# Substitutions in a minibinder designed against neuroglobin

A lysine stands out at this site on neuroglobin, placed on a helix between a cluster of charged residues and a hydrophobic patch. A 64-residue helical minibinder was modelled across this surface, and each variant was compared with the reference, meaning the best design up to that point. All structures and outcomes came from computational prediction, and none was measured in an experiment.

Target sequence: MERDGLSSADQKLIRESWQKVGDSPLEHGVVLFTRLFDLDPDLLPLFKYNCKKFSTPQECLSSPEFLEHIRKVMLVIDAAVTHLENLHCLEDYLANLGRKHQAVGVKVESFQAVGDSLLYMLEKCHGPAFKMNVREAWIKLYSTVVKAMSCGWNVSRKVE

Starting binder: MSPEKKKRLDWLRVAKFSILIEIIDIKFEAMNGNEEEREEAKKEYEEKEKELEETRREIREVLQ

Folding the sequences together gives this model.
């Protein structure tokens, strides 16, 4: 019998460490995406609003449209934290989210950079209190989320 | 909390999450629309805000 790797101790660590981030989600989301564009600059051209592209990450991070995208990302993470005991509740949503990202050309490798950026943001938020056990708990949660998104990845996109 | 109330609460919280996402999408459409599209988005936004408040009220009831 296979089970998710999130223990009750993992869940407590995640809930406790998310609380500060959840109080100021946009600020922390900006930290996350700043790091993400550092790690994967090829993601910047994927953000276009009214057919306009951004020349720099700074320009993108100043855009009201992109700030709303950040709010959506932070809401998804918050929903995952809210439902740690039963991530199954989010399964259909996450699969559809995966399909949407595949459709706009996000590569699977980019989710590694997203995960690294999430961990970076949590580390900046907590400083020395961000210990290895907290980091490992978040890696487990993120891997579960990516797995759920991956279930949608190849279903509707057969051939290019 | 009873298992039935916990299931109801989980459902309501997913519904709230979904409504919050829809509100963001409506705001995005308004940013990129003409005047008619912005007026339609305003009406949709007001409807979703009412749904959000109703869902919040239901959550408070379950938690009583």
């Amino acid at each position: 019998m296979e089970r998710d790797g999130l223990s009750s101790a993992d869940q407590k660590l995640i809930r406790e460490s998310w609380q500060k981030v959840g109080d100021s989600p946009l600020e922390h989301g900006v930290v996350l995406f700043t790091r993400l564009f550092d790690l994967d600059p090829d993601l910047l051209p994927l953000f276009k609003y009214n057919c306009k592209k951004f020349s720099t990450p700074q320009e993108c991070l100043s855009s009201p449209e992109f700030l709303e995208h950040i709010r959506k990302v932070m809401l998804v993470i918050d929903a995952a934290v809210t439902h740690l005991e039963n991530l199954h509740c989010l399964e259909d949503y996450l699969a559809n989210l995966g399909r949407k990202h595949q459709a706009v050309g996000v590569k699977v490798e980019s989710f590694q950079a997203v995960g690294d950026s999430l961990l970076y943001m949590l580390e900046k938020c907590h400083g020395p209190a961000f210990k290895m056990n907290v980091r490992e708990a978040w890696i487990k949660l993120y891997s579960t989320v990516v797995k759920a998104m991956s279930c949608g990845w190849n279903v509707s996109r057969k051939v290019e | 909390m009873s298992p039935e109330k916990k299931k109801r609460l989980d459902w309501l919280r997913v519904a709230k999450f979904s409504i919050l996402i829809e509100i963001i999408d409506i705001k995005f459409e308004a940013m990129n629309g003409n005047e008619e599209e912005r007026e339609e988005a305003k009406k949709e936004y007001e409807e979703k805000e009412k749904e959000l408040e109703e869902t919040r009220r239901e959550i408070r009831e379950v938690l009583q």

The starting binder engaged the target through its first helix. Binder Phe17 lay in the hydrophobic patch, while Leu20, Ile21 and Ile24 followed the target helix from Leu75 to Glu68. Salt bridges joined binder Asp25 to that central lysine, target Lys72, and binder Lys6 to target Glu85.

## S18L

The S18L substitution raised predicted affinity. Binder Ser18 had made no lasting contact, whereas leucine reached target Tyr93. The larger, nonpolar side chain probably extended the hydrophobic contact beside binder Phe17. This variant became the reference.

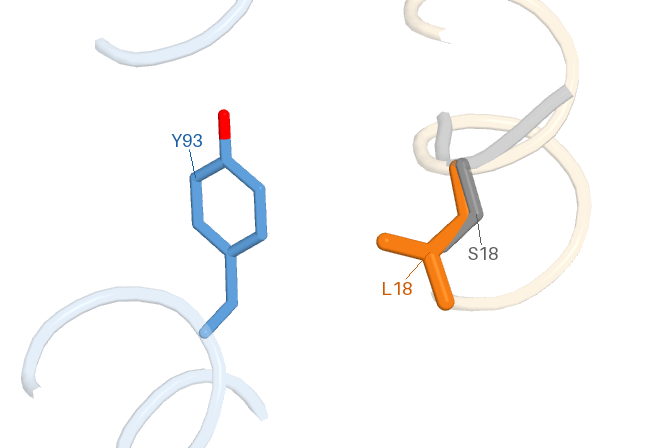
S18L and target Tyr93, with the old side chain in gray, the new one in orange and the target residue in blue. Throughout, dashed lines are the polar contacts of just the one model drawn; the text goes by what most predictions agree on, which may be fewer bonds.

## A15K and E40K

Together, A15K and E40K scored above the reference, and both were carried forward. Neither position 15 in the binder's first helix nor position 40 in its second held a consistent target contact before or after. The contacts therefore did not explain the gain, and neither substitution could be credited alone.

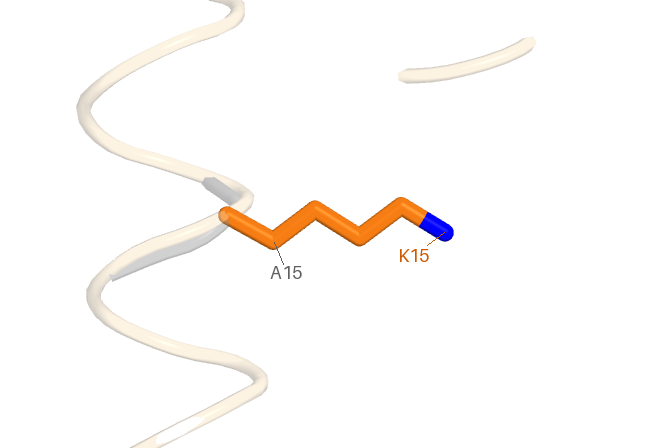
A15K, with no target residue near enough to be drawn.

## F28M

The F28M variant was predicted to bind more tightly. Late in the first helix, binder Phe28 had rested against target Tyr49 and Glu65, while methionine lay against Glu68 instead. A flexible, uncharged chain may fit this polar end of the site better than a rigid ring. Met28 was retained in the new reference.

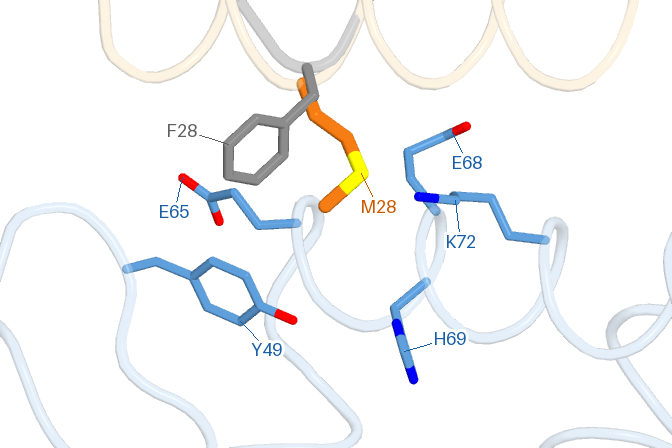
F28M among target Tyr49, Glu65, Glu68, His69 and Lys72.

## D25L

D25L caused a large predicted loss. Binder Asp25 had paired with target Lys72, and with leucine there the binder could not be placed reliably on the target. Removing the lysine's charge partner was the likely cause, and Asp25 was kept.

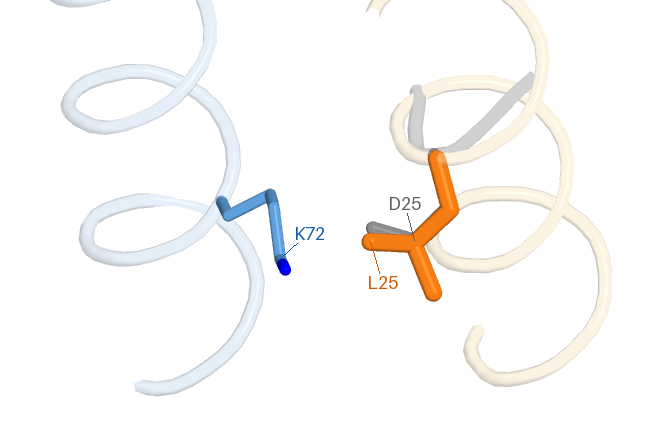
D25L near target Lys72, with the variant superimposed on the reference pose.

## M28E

Predicted affinity was lower with M28E. Glutamate exchanged methionine's contact with target Glu68 for a salt bridge to Lys72, and binder Asn32 gained a hydrogen bond to the backbone of target Asn50. These additions may have been outweighed by lost packing and by placing a negative charge near target Glu65 and Glu68.

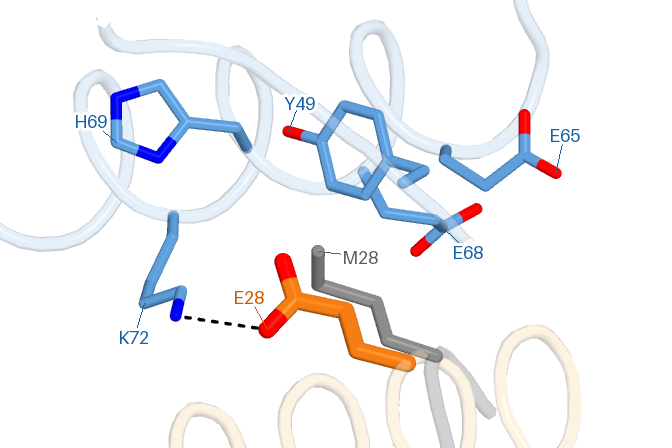
M28E with target Tyr49, Glu65, Glu68, His69 and Lys72.

## W11E

W11E left predicted affinity essentially unchanged. Neither tryptophan nor glutamate at this first-helix position made a persistent target contact, which probably explains why so different a side chain was tolerated. The substitution was not carried forward.

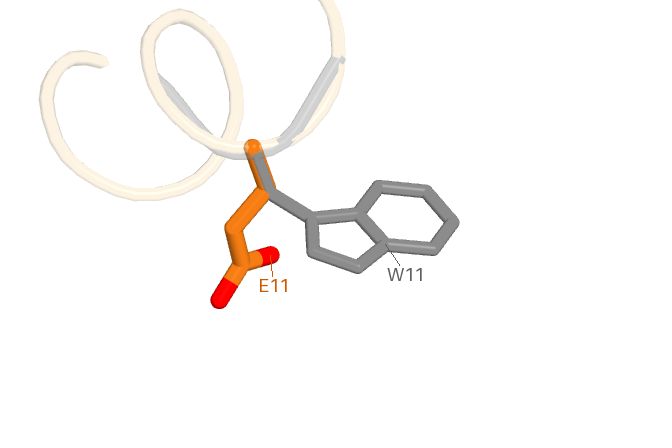
W11E, with no target residue within drawing distance.

## V14T

The predicted effect of V14T was neutral. Binder Val14 had sat against target His83 and Cys89, whereas the similarly shaped threonine formed a hydrogen bond to His83. The polar interaction may have roughly offset the nonpolar contact it replaced. The reference kept valine.

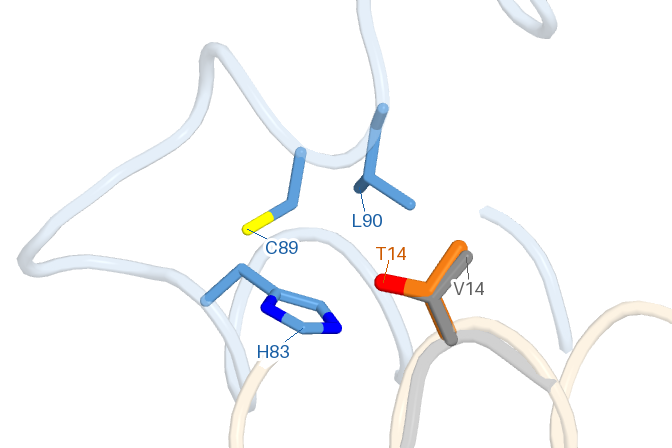
V14T beside target His83, Cys89 and Leu90.

## M31S

With M31S, the binder was predicted to bind more weakly. Met31, near the end of the first helix, had covered target Pro64 and Glu65, but serine only grazed Glu65. A hydrogen bond appeared between binder Asn32 and target Asn50, yet it apparently did not make up for the shorter reach.

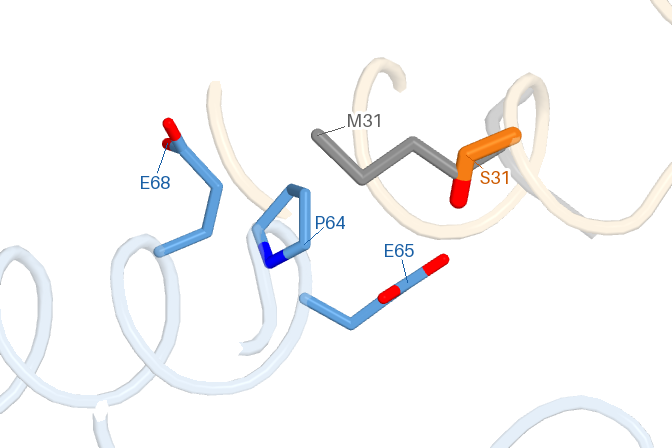
M31S facing target Pro64, Glu65 and Glu68.

## D10L and D25L

The variant combining D10L and D25L scored far below the reference. Binder Asp10 had contacted target Cys89 and Asp25 had paired with target Lys72, and replacing both left the binding arrangement uncertain. Because D25L alone had already produced a large predicted loss, the effect of D10L could not be judged.

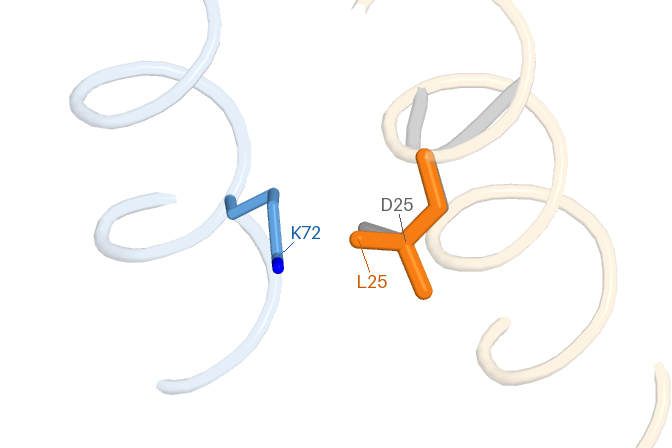
D25L from the double variant, overlaid on the reference pose beside target Lys72.

## F17V

F17V sharply lowered predicted affinity. The ring of binder Phe17 had spanned target Leu75, Val76, Ala79, Leu90 and Tyr93, and the valine variant gave no dependable model of the complex. Valine is also hydrophobic, but it was probably too small to fill this patch.

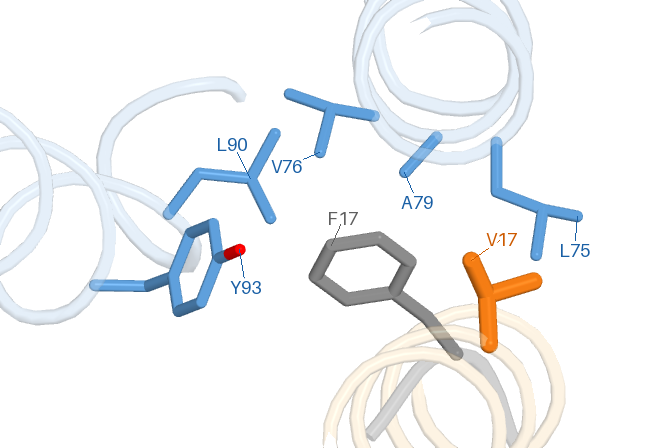
F17V with target Leu75, Val76, Ala79, Leu90 and Tyr93.

## I24Y

For I24Y, the predicted effect was strongly negative. Binder Ile24 had nestled among target Glu68, Arg71 and Lys72, whose side chains have nonpolar stems despite their charged tips. Tyrosine kept Glu68 and Arg71 but traded Lys72 for Leu75, and binder Met28 shifted from target Glu68 to Glu65. The bulky ring may have disturbed a close fit.

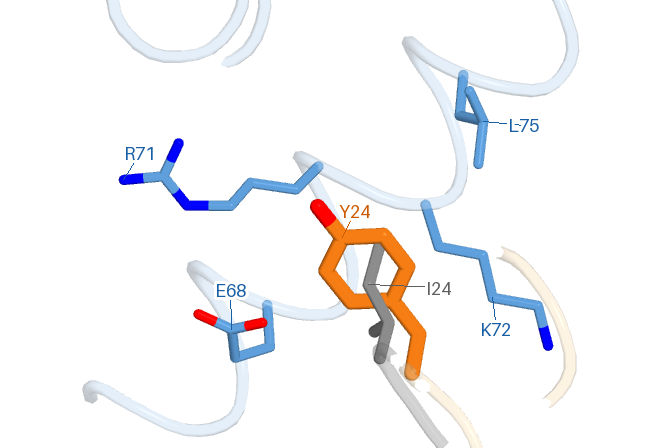
I24Y among target Glu68, Arg71, Lys72 and Leu75.

## N34D

N34D scored level with the reference and was not adopted. Position 34 lay in the loop between the binder's helices, where neither residue steadily engaged the target. Binder Asn32 gained a hydrogen bond to target Asn50, with no net predicted benefit.

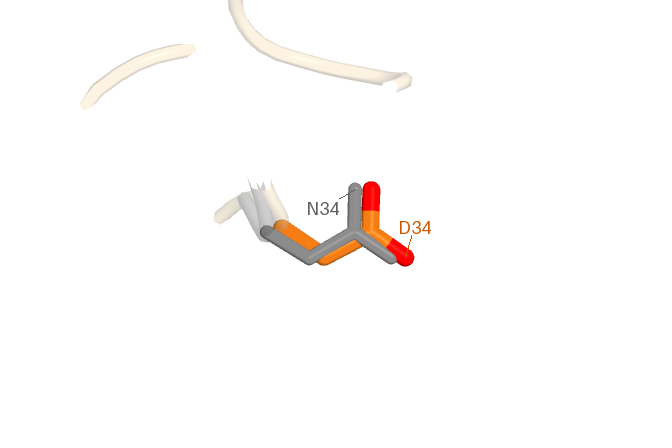
N34D, with no target residue close enough to appear.

## R13I

The R13I variant was predicted to bind much more weakly. Binder Arg13 had only brushed target Thr82 and His83, whereas isoleucine settled against His83. Binder Phe17 meanwhile lost target Val76 and Tyr93 and met Asp78, Thr82 and His83. This suggested an indirect cost, with a peripheral substitution shifting the ring toward more polar surroundings.

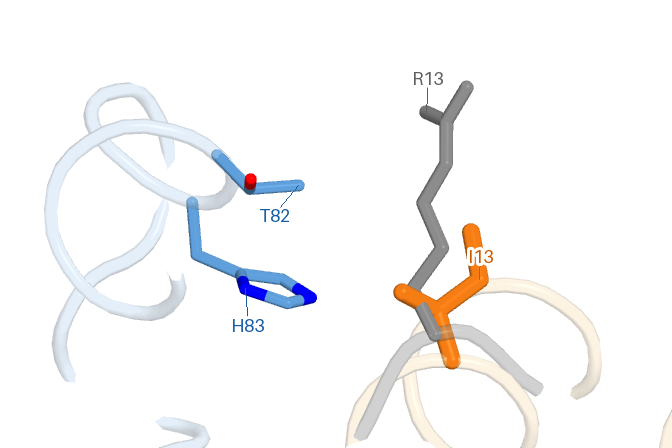
R13I next to target Thr82 and His83.

## D10S and M28H

Pairing D10S with M28H gave a large predicted loss. At binder position 10, contact with target Cys89 gave way to a backbone hydrogen bond with His83. Binder His28 left target Glu68 for Tyr49 and Glu65, the partners Phe28 had used. A ring may again have suited this position poorly, but the two effects could not be separated.

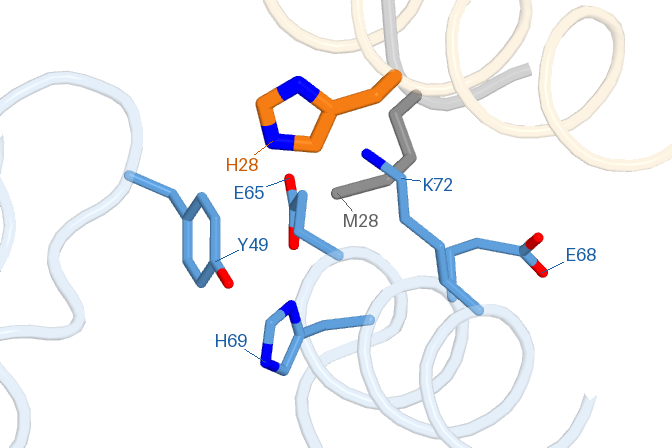
M28H with target Tyr49, Glu65, Glu68, His69 and Lys72.

## L18F

Predicted affinity was far lower with L18F. Phenylalanine contacted target Tyr93 as leucine had, and binder Asn32 added a hydrogen bond to the backbone of target Asn50, so the contacts offered no clear explanation. One possibility is that serine was too small here and phenylalanine too bulky.

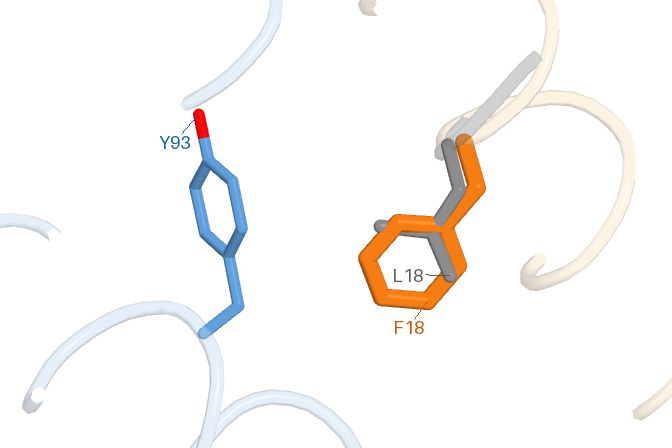
L18F alongside target Tyr93.

## I21K

I21K scored far below the reference. Binder Ile21 had lain against target Lys72 and Leu75, and the lysine variant could not be positioned with confidence. The substitution probably both removed hydrophobic packing and brought a positive charge close to target Lys72.

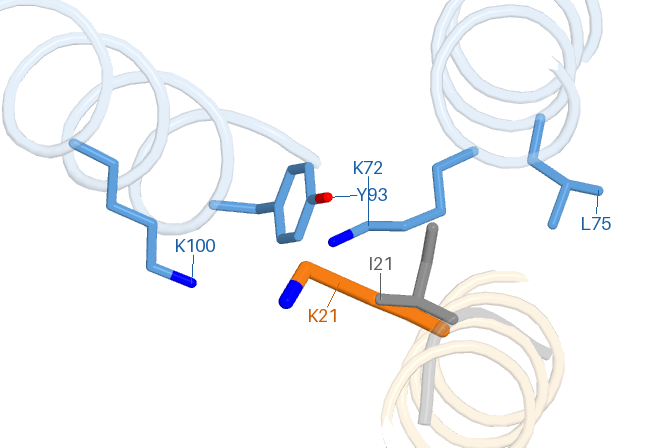
I21K superimposed on the reference pose, with target Lys72, Leu75, Tyr93 and Lys100.

## V14Y

V14Y made no appreciable difference to predicted affinity. Tyrosine reached target Leu90 in place of valine's partners, His83 and Cys89. Together with the threonine variant, this suggested that binder position 14 had room for several ways of meeting the target. Valine again remained.

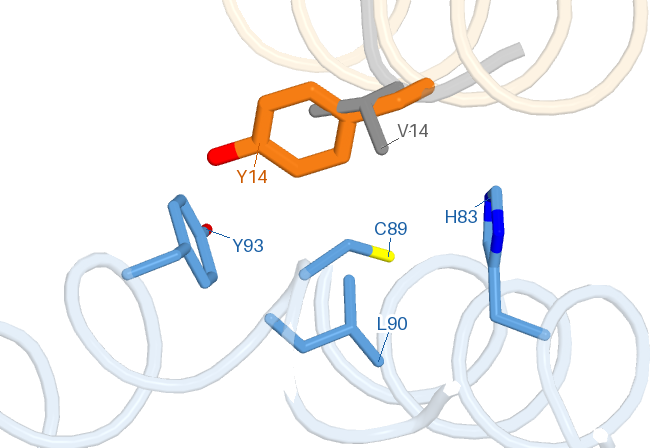
V14Y near target His83, Cys89, Leu90 and Tyr93.

## L18M and I21K

The combined predicted effect of L18M and I21K was strongly negative. Binder Leu18 had contacted target Tyr93, and Ile21 had met target Lys72 and Leu75, but the variant yielded no reliable complex. I21K alone had behaved similarly, leaving the suitability of methionine at position 18 unresolved.

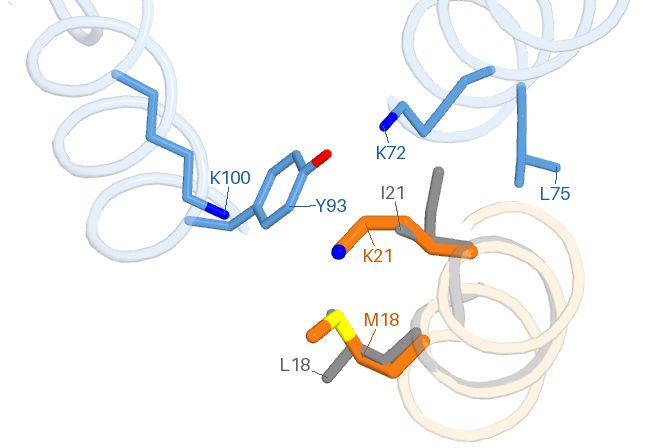
I21K and L18M with target Lys72, Leu75, Tyr93 and Lys100.

## L20R

The L20R variant was predicted to bind about as tightly as the reference. Arginine preserved leucine's contact with target Leu75, presumably through the nonpolar part of its long side chain. The substitution was not retained.

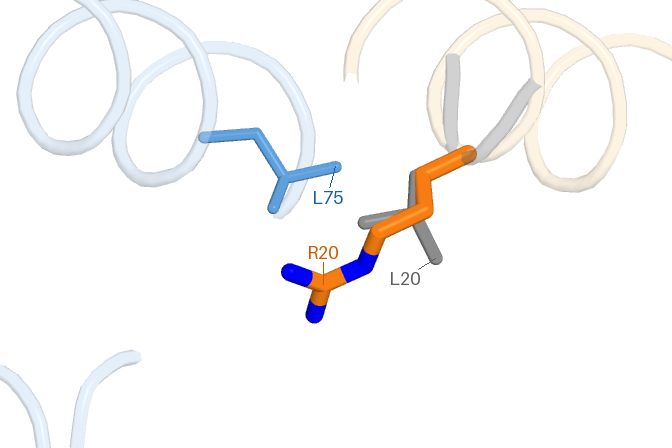
L20R beside target Leu75.

## The final design and the preferences of the site

The best design carried A15K, S18L, F28M and E40K. Its predicted affinity was far higher than that of the starting binder, and its interface was modelled with confidence.

Final binder: MSPEKKKRLDWLRVKKFLILIEIIDIKMEAMNGNEEEREKAKKEYEEKEKELEETRREIREVLQ

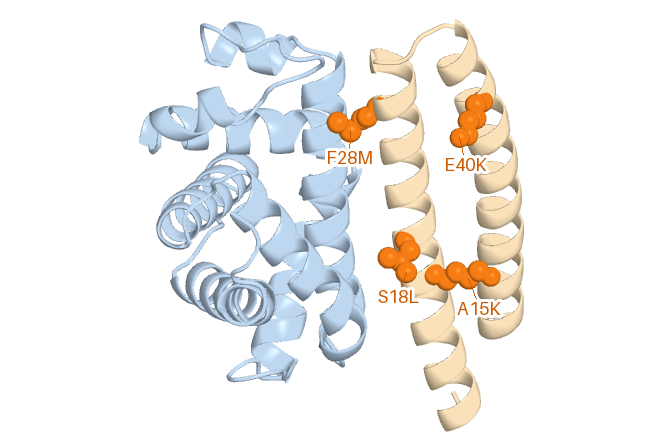
The final complex, with neuroglobin in pale blue, the binder in pale orange and the side chains that differ from the start as orange spheres.

The predictions favored a helix with a closely fitted hydrophobic face and an acidic partner for target Lys72, supplied by binder Asp25. That face called for a large aromatic residue at position 17 in the patch around target Leu75 and Tyr93, with medium aliphatic side chains at 18, 21 and 24. Toward target Pro64, Glu65 and Glu68, long, flexible, uncharged methionines were preferred at binder positions 28 and 31. Positions 11, 14, 20 and 34 tolerated the substitutions tried.

The predictions disfavored shrinking binder residue 17, placing aromatic rings at 18 or 24, introducing a positive charge at 21 or a negative one at 28, and replacing the acid at 25 with leucine. Serine at 31 and isoleucine in place of the peripheral Arg13 also lowered predicted affinity. Where packing was given up, an added hydrogen bond or salt bridge brought no net predicted gain.